Scientist: The surface this binder covers spans two helices and the loop between them, on a signal transduction histidine kinase dimerisation/phosphoacceptor domain-containing protein.

The target sequence is: MRSSIPTNFEASRLRLKPVDRSVPDDVSHLAALDELLAFTAHELRLPLTHIKGFVSSLLRTDVDWDEPTRRDFLAEIEVETDRLTRLVEQLLDAAVPSPPTGGCAGR

The starting design, a 79-residue minibinder, is: MTLKELFQHFREAEQEMEEFAKQKRSAKDKRRFVRTETKKAEEAVEKFLKDNPGMDPFIQDFLYLSAERLGERGAARLQ

A model of the two together, with the target as the first chain:
Amino acid sequence: MRSSIPTNFEASRLRLKPVDRSVPDDVSHLAALDELLAFTAHELRLPLTHIKGFVSSLLRTDVDWDEPTRRDFLAEIEVETDRLTRLVEQLLDAAVPSPPTGGCAGR
Amino acid sequence: MTLKELFQHFREAEQEMEEFAKQKRSAKDKRRFVRTETKKAEEAVEKFLKDNPGMDPFIQDFLYLSAERLGERGAARLQ
């Protein structure tokens, strides 16, 4: 296991690196990719936060939730799981070319 | 305020939105009602956090997101 990788060295090298012959398009592409990754991470974190929050609440031993509330929490977990699944599918569609086309050509 | 009381408040707010949805109201009135109930839920979260200082930031994010989701369901129900 690596003990650490100096991340400020990587960030400093990226920030201080002169354009090494790339056109402004390459720099803009990297910045746009970073923005997409940050947005994606945030959007995935919201449903994960909610799912973990409800699970943690259900696991607490100091709160006696009534049955309707437990069912509401479970339903919310299902909703957020579905939301997360859709986000992942959208990311795969955007980031990966069409998967192998076997099976879709006639049925 | 306890965590159980906070989620009871959220349930009551949801019930108010269900009752409001049965009434004939303008779209402007519906949007105002949802905004008001969402803000009340956020204020209840803030009160809970003041009553329980030092709460893990993850729990804080979870509670605010729960208030936001309450508003989203209210808006969908009233449209």

How do they meet?

Colleague: Every structure and binding outcome here is computed, not measured. On the binder's first helix, L3, K4 and F7 gather around target W65, and R11 reaches target T69. On its third helix, F58, F62, L65 and S66 cover the area around target H50 and G53, while R69, E72 and R73 pair with target E80, R83 and E76, respectively.

Scientist: The first round swaps binder R to H at position 11 and F to Q at position 58. What happens?

Colleague: The design is far less likely to bind, by the model. Originally, R11 hydrogen-bonds to target T69, and F58 rests against target T49, K52 and G53. The variant cannot be placed reliably, so its contacts are unknown.

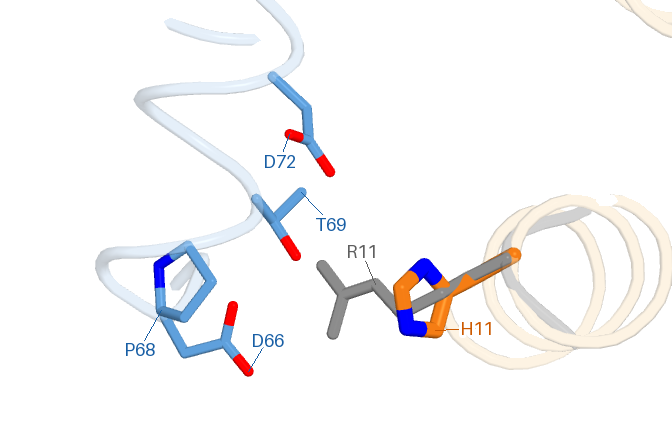
R to H at position 11, overlaid on the earlier pose, with the old side chain gray, the new one orange and target D66, P68, T69 and D72 blue. The close-ups each come from a single predicted structure, whose polar contacts are dashed; some don't hold up in repeat predictions, and the text doesn't count them.

Scientist: What about F to M at position 62, with S to T at position 66?

Colleague: Predicted binding becomes much less likely, with no dependable pose. F62 covers target H50, G53 and F54, and S66 hydrogen-bonds to that histidine. A flat ring may suit the space over a glycine, but the two swaps aren't separated.

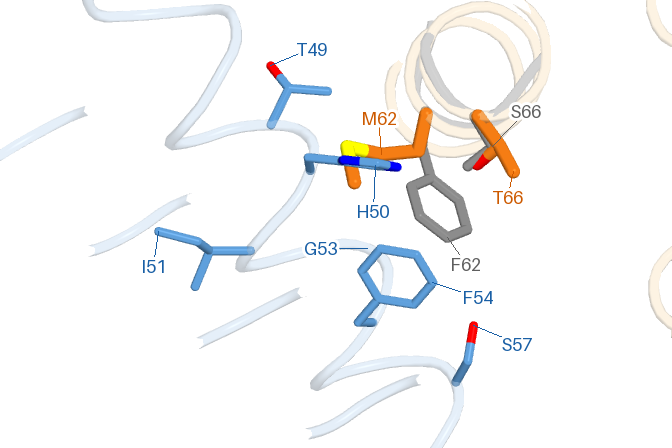
F to M at position 62 and S to T at position 66, overlaid near target H50, G53 and F54.

Scientist: And F to I at position 58, with R to N at position 69?

Colleague: The model finds this far less likely to bind and leaves its placement uncertain. Besides removing the F58 ring, it takes away the positive charge that pairs with target E80. Either could matter.

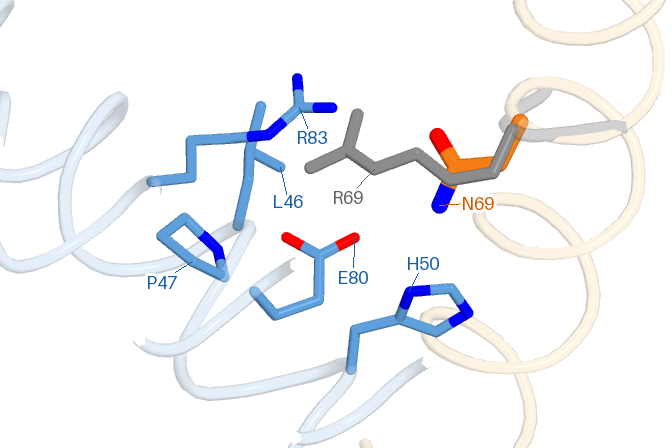
R to N at position 69, overlaid near target H50, E80 and R83.

Scientist: How does L to I at position 3 fare alone?

Colleague: It is much less likely to bind, by the model. L3 nestles against R60 and W65 in the target's loop, while the variant has no trustworthy pose. Isoleucine is similarly hydrophobic but branches nearer the backbone, so shape or helix preference may be responsible.

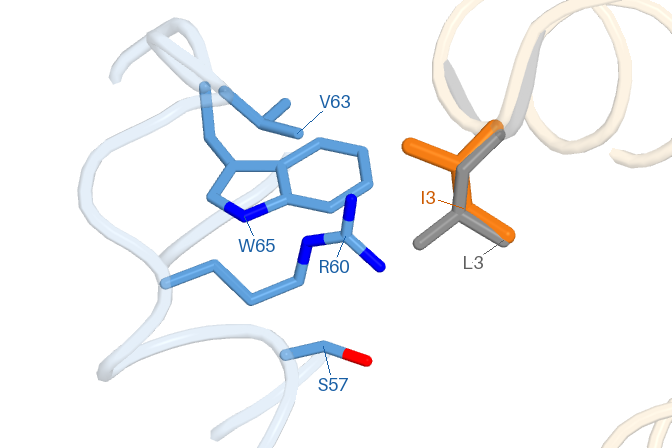
L to I at position 3, overlaid near target R60, V63 and W65.

Scientist: Next is R to Q at position 11, with F to A at position 58.

Colleague: That is less likely to bind in the prediction, though the drop is milder. Glutamine may fall short of target T69, and alanine offers little to replace the ring beside target K52, but no reliable pose confirms either idea.

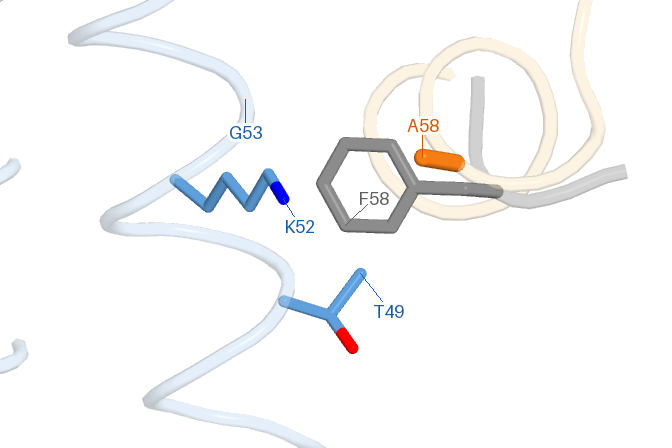
F to A at position 58, overlaid near target T49, K52 and G53.

Scientist: Suppose R to Q at position 11 comes with R to T at position 69 instead?

Colleague: The modelled likelihood of binding falls steeply, and the new contacts are unresolved. R69 lies along target H50, E80 and R83, a span that short, neutral threonine probably cannot cover, although the other swap may contribute.

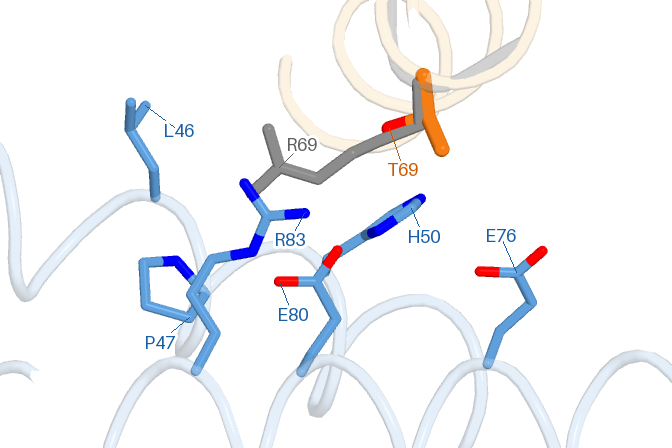
R to T at position 69, overlaid near target H50, E80 and R83.

Scientist: What of R to N at position 69 and R to Q at position 73?

Colleague: Binding is far less likely, by the model, and no clear pose emerges. The arginines form salt bridges with target E80 and E76, which neutral amides cannot do. The starting sequence remains the best design so far.

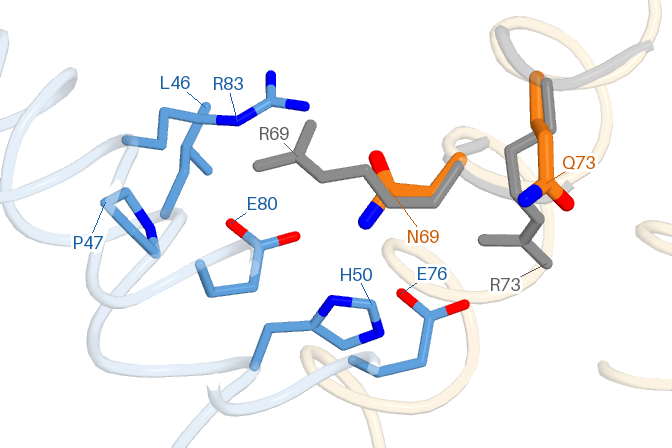
R to N at position 69 and R to Q at position 73, overlaid near target E76 and E80.

Scientist: The next round has K to A at position 28 and M to E at position 55.

Colleague: This one is more likely to bind, by the model, and becomes the best design so far. Position 28 is in the binder's second helix and 55 in a loop, and neither holds a steady target contact before or after. Binder L65 gains packing against target T49, but the contacts don't really explain the improvement.

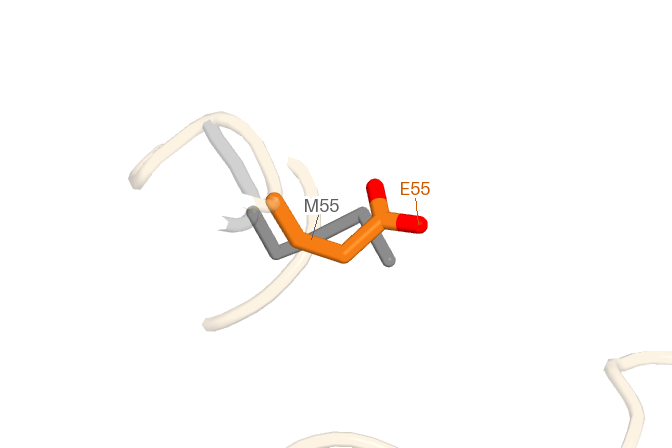
M to E at position 55, with no target residue near enough to draw.

Scientist: Building on that, what about F to E at position 58 and L to A at position 65?

Colleague: The model rates it more likely to bind, so both swaps carry forward. E58 trades the ring's packing for a salt bridge with target K52, while A65 only grazes target L46, T49 and H50, where leucine made fuller contact. Binder E55 now pairs with target R60, and binder S66 loses its hydrogen bond. Matching these positive charges may outweigh the lost packing, though neither swap can be credited alone.

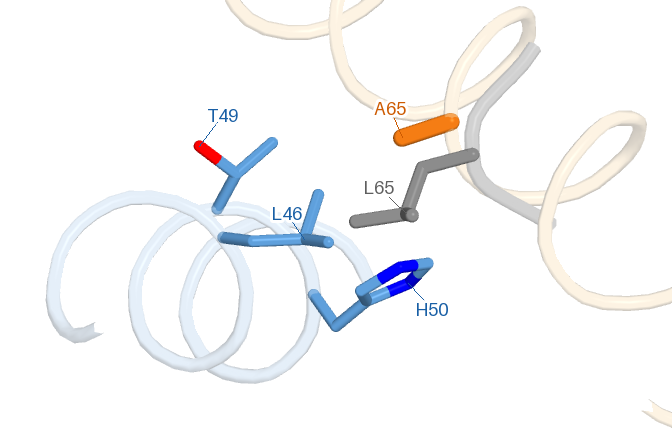
L to A at position 65, beside target L46, T49 and H50.

Scientist: And R to Q at position 69 by itself?

Colleague: That leaves the design far less likely to bind, by the model. Arginine hydrogen-bonds to target H50 and forms a salt bridge with target E80, whereas glutamine scarcely reaches either. Those contacts seem worth the nearby positive charge of target R83.

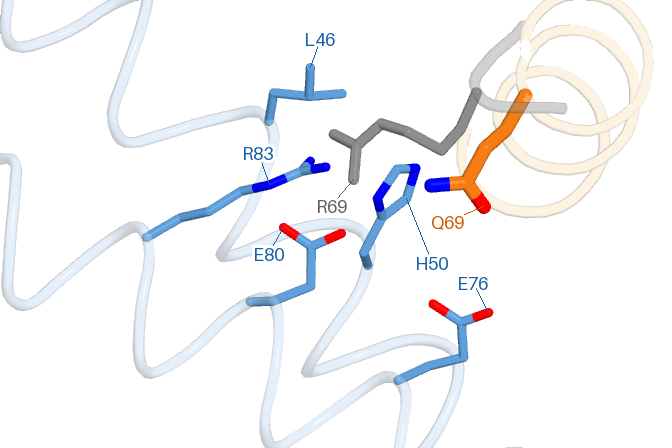
R to Q at position 69, beside target H50, E76, E80 and R83.

Scientist: What does S to K at position 66 do?

Colleague: The predicted chance of binding is about the same, so serine stays. Serine only brushes target H50, while lysine leans on target F54. The backbone of binder A65 gains a hydrogen bond to target H50, but binder E14 sits near the like-charged target E76, perhaps cancelling the gains.

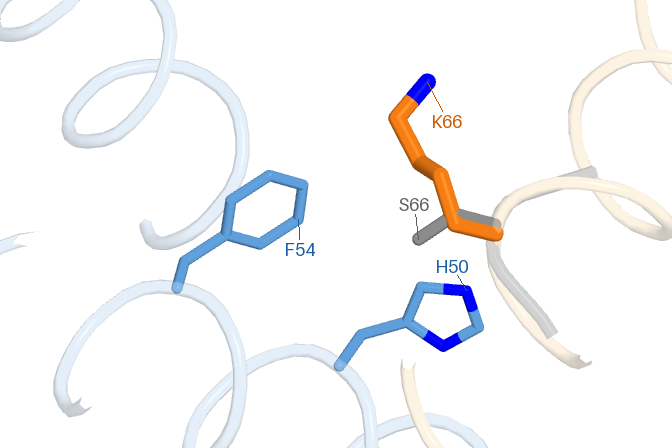
S to K at position 66, beside target H50 and F54.

Scientist: How about R to L at position 69?

Colleague: By the model, binding is much less likely. Leucine still lies against target H50, but loses the hydrogen bond to it and the salt bridge to target E80. Hydrophobic contact alone appears insufficient here.

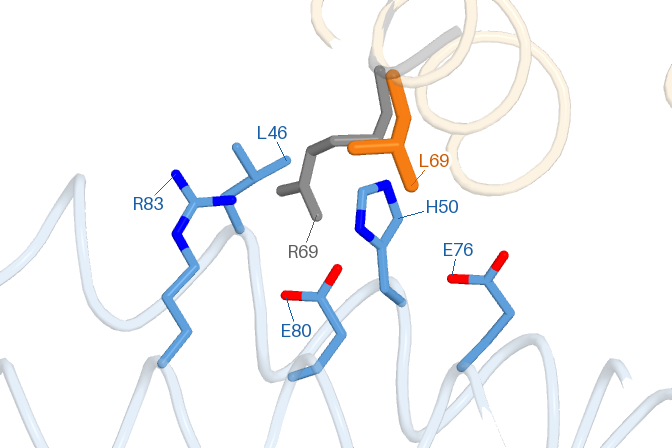
R to L at position 69, beside target H50, E80 and R83.

Scientist: And S to A at position 66?

Colleague: It comes out less likely to bind in the model. Both side chains hardly meet target H50, and binder R11 even gains packing on target T69, so the contacts leave this decline unexplained.

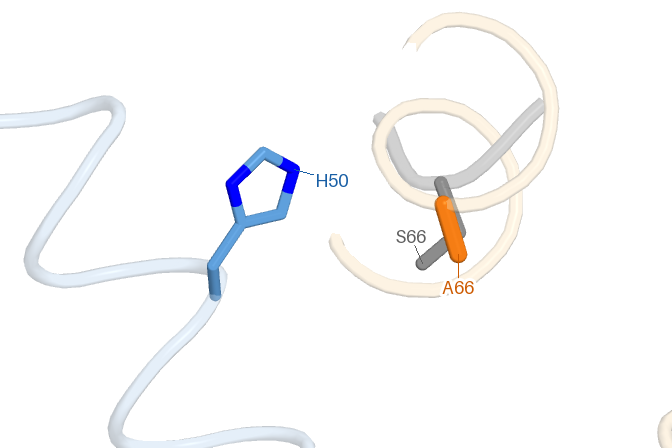
S to A at position 66, beside target H50.

Scientist: What happens with I to Y at position 59?

Colleague: The design is more likely to bind, by the model, and is now the best design so far. Isoleucine, on the third helix, just skims target S56. Tyrosine spreads over target G53, S56 and S57 and hydrogen-bonds to S57. These small residues plausibly leave room for a ring with a polar tip. Binder L3 also gains contact with target V63, and binder R69 a salt bridge with target E76.

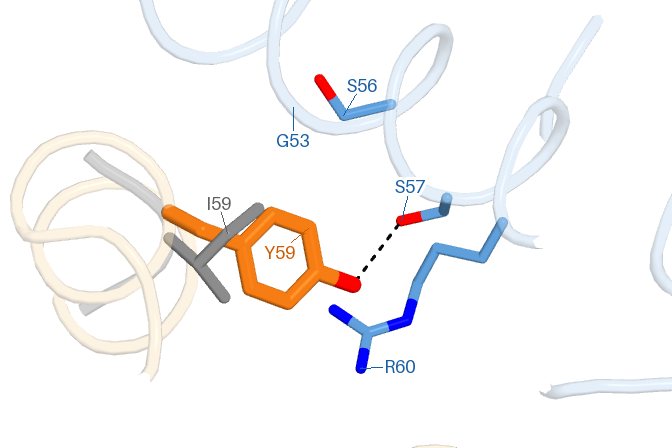
I to Y at position 59, beside target G53, S56, S57 and R60.

Scientist: From there, what about E to Y at position 68?

Colleague: The model sees it as about equally likely to bind, and it isn't kept. Neither residue steadily touches the target. Neighbouring binder R69 exchanges its salt bridge to target E76 for a hydrogen bond to target H50.

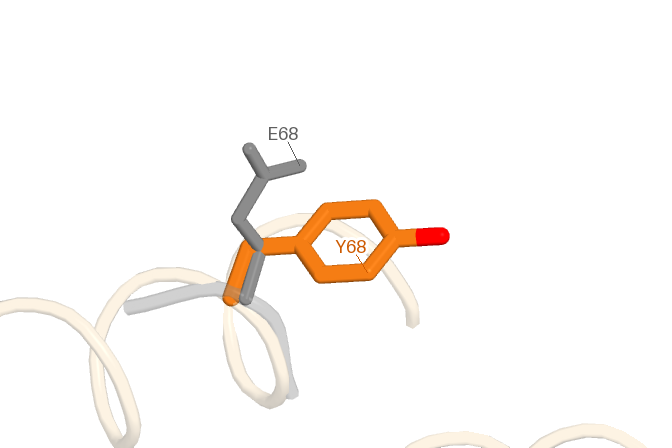
E to Y at position 68, with no target residue near enough to draw.

Scientist: And E to Y at position 68 together with R to Q at position 69?

Colleague: The predicted likelihood of binding holds about level, and neither swap is adopted. Y68 makes no lasting contact. Q69 gives up arginine's salt bridges, but this time sits against target H50 and hydrogen-bonds to target E80. That suggests a polar link to E80 is what counts. Binder Y59 and Y68 are both new since the earlier glutamine swap, so either might account for the tolerance.

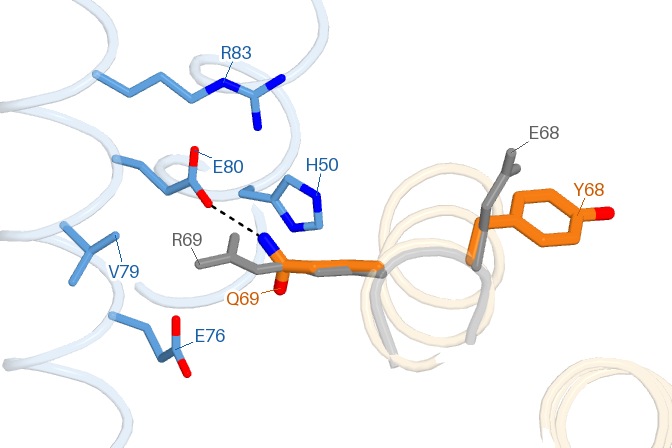
E to Y at position 68 and R to Q at position 69, with target H50, E76 and E80.

Scientist: What about L to F at position 3 with F to V at position 62?

Colleague: This is far less likely to bind, by the model, and lacks a credible pose. Phenylalanine may crowd target R60, V63 and W65, where leucine fits, and valine may be too small to replace the ring over target H50, G53 and F54. The blame can't be divided.

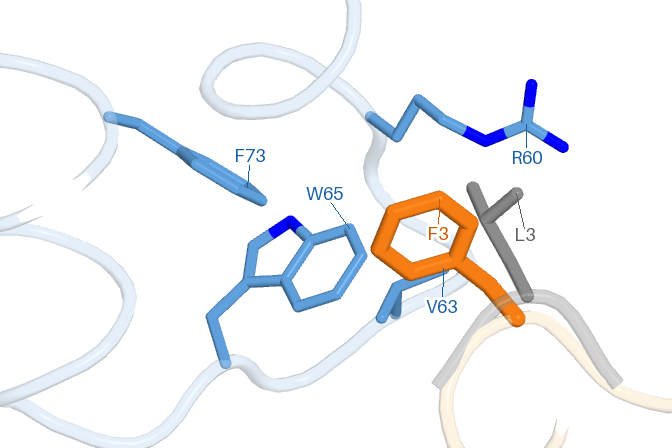
L to F at position 3, overlaid near target R60, V63 and W65.

Scientist: And F to Y at position 7?

Colleague: Binding is about as likely as before in the model, so phenylalanine stays. Tyrosine keeps the packing against target W65 and F73, adds target T69 and hydrogen-bonds to target D72. That bond may merely repay the cost of taking the hydroxyl out of water.

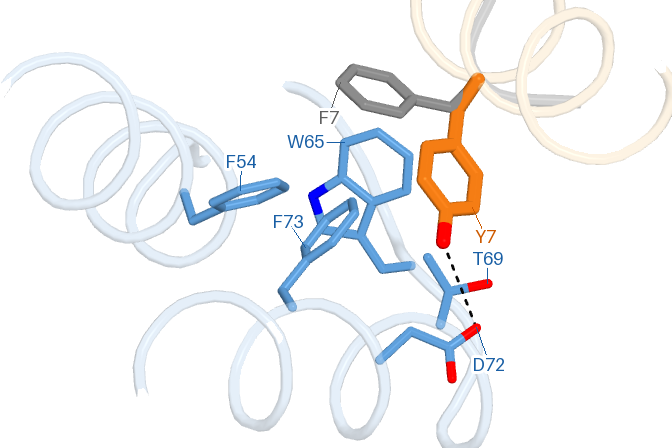
F to Y at position 7, beside target W65, T69, D72 and F73.

Scientist: Which design is best overall?

Colleague: The one with K to A at position 28, M to E at position 55, F to E at position 58, I to Y at position 59 and L to A at position 65. By the model, it is far more likely to bind than the start, with a confidently predicted interface.

Its sequence is: MTLKELFQHFREAEQEMEEFAKQKRSAADKRRFVRTETKKAEEAVEKFLKDNPGEDPEYQDFLYASAERLGERGAARLQ

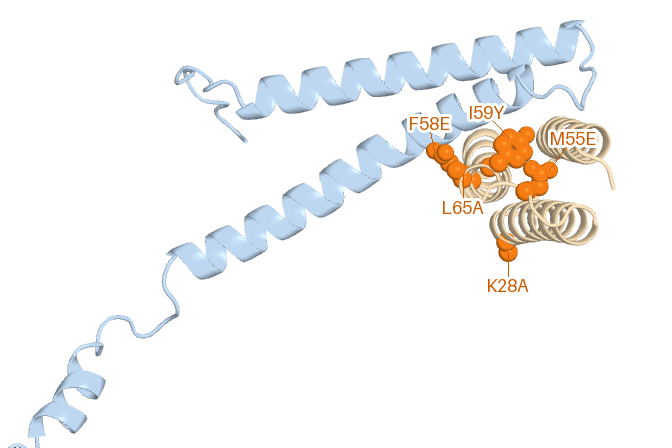
The final complex, with the target pale blue, the binder pale orange and side chains that differ from the start as orange spheres.

Scientist: So what does this target want from a binder?

Colleague: The predictions favor leucine at binder position 3 and an aromatic ring at 7 around target W65, with binder K4 and R11 hydrogen-bonding to the target's D64 backbone and T69. Over the target helix around G53, they favor phenylalanine at 62 and tyrosine at 59, which bonds to target S57.

Around that core, they favor complementary charges: glutamates at 55 and 58 facing target R60 and K52, and arginines at 69 and 73 facing target E80 and E76. Several of these preferences rest on paired swaps.

They argue against reshaping the leucine at 3, against alanine at 66, probably against removing the ring at 62, and against any side chain at 69 that loses its polar link to target E80.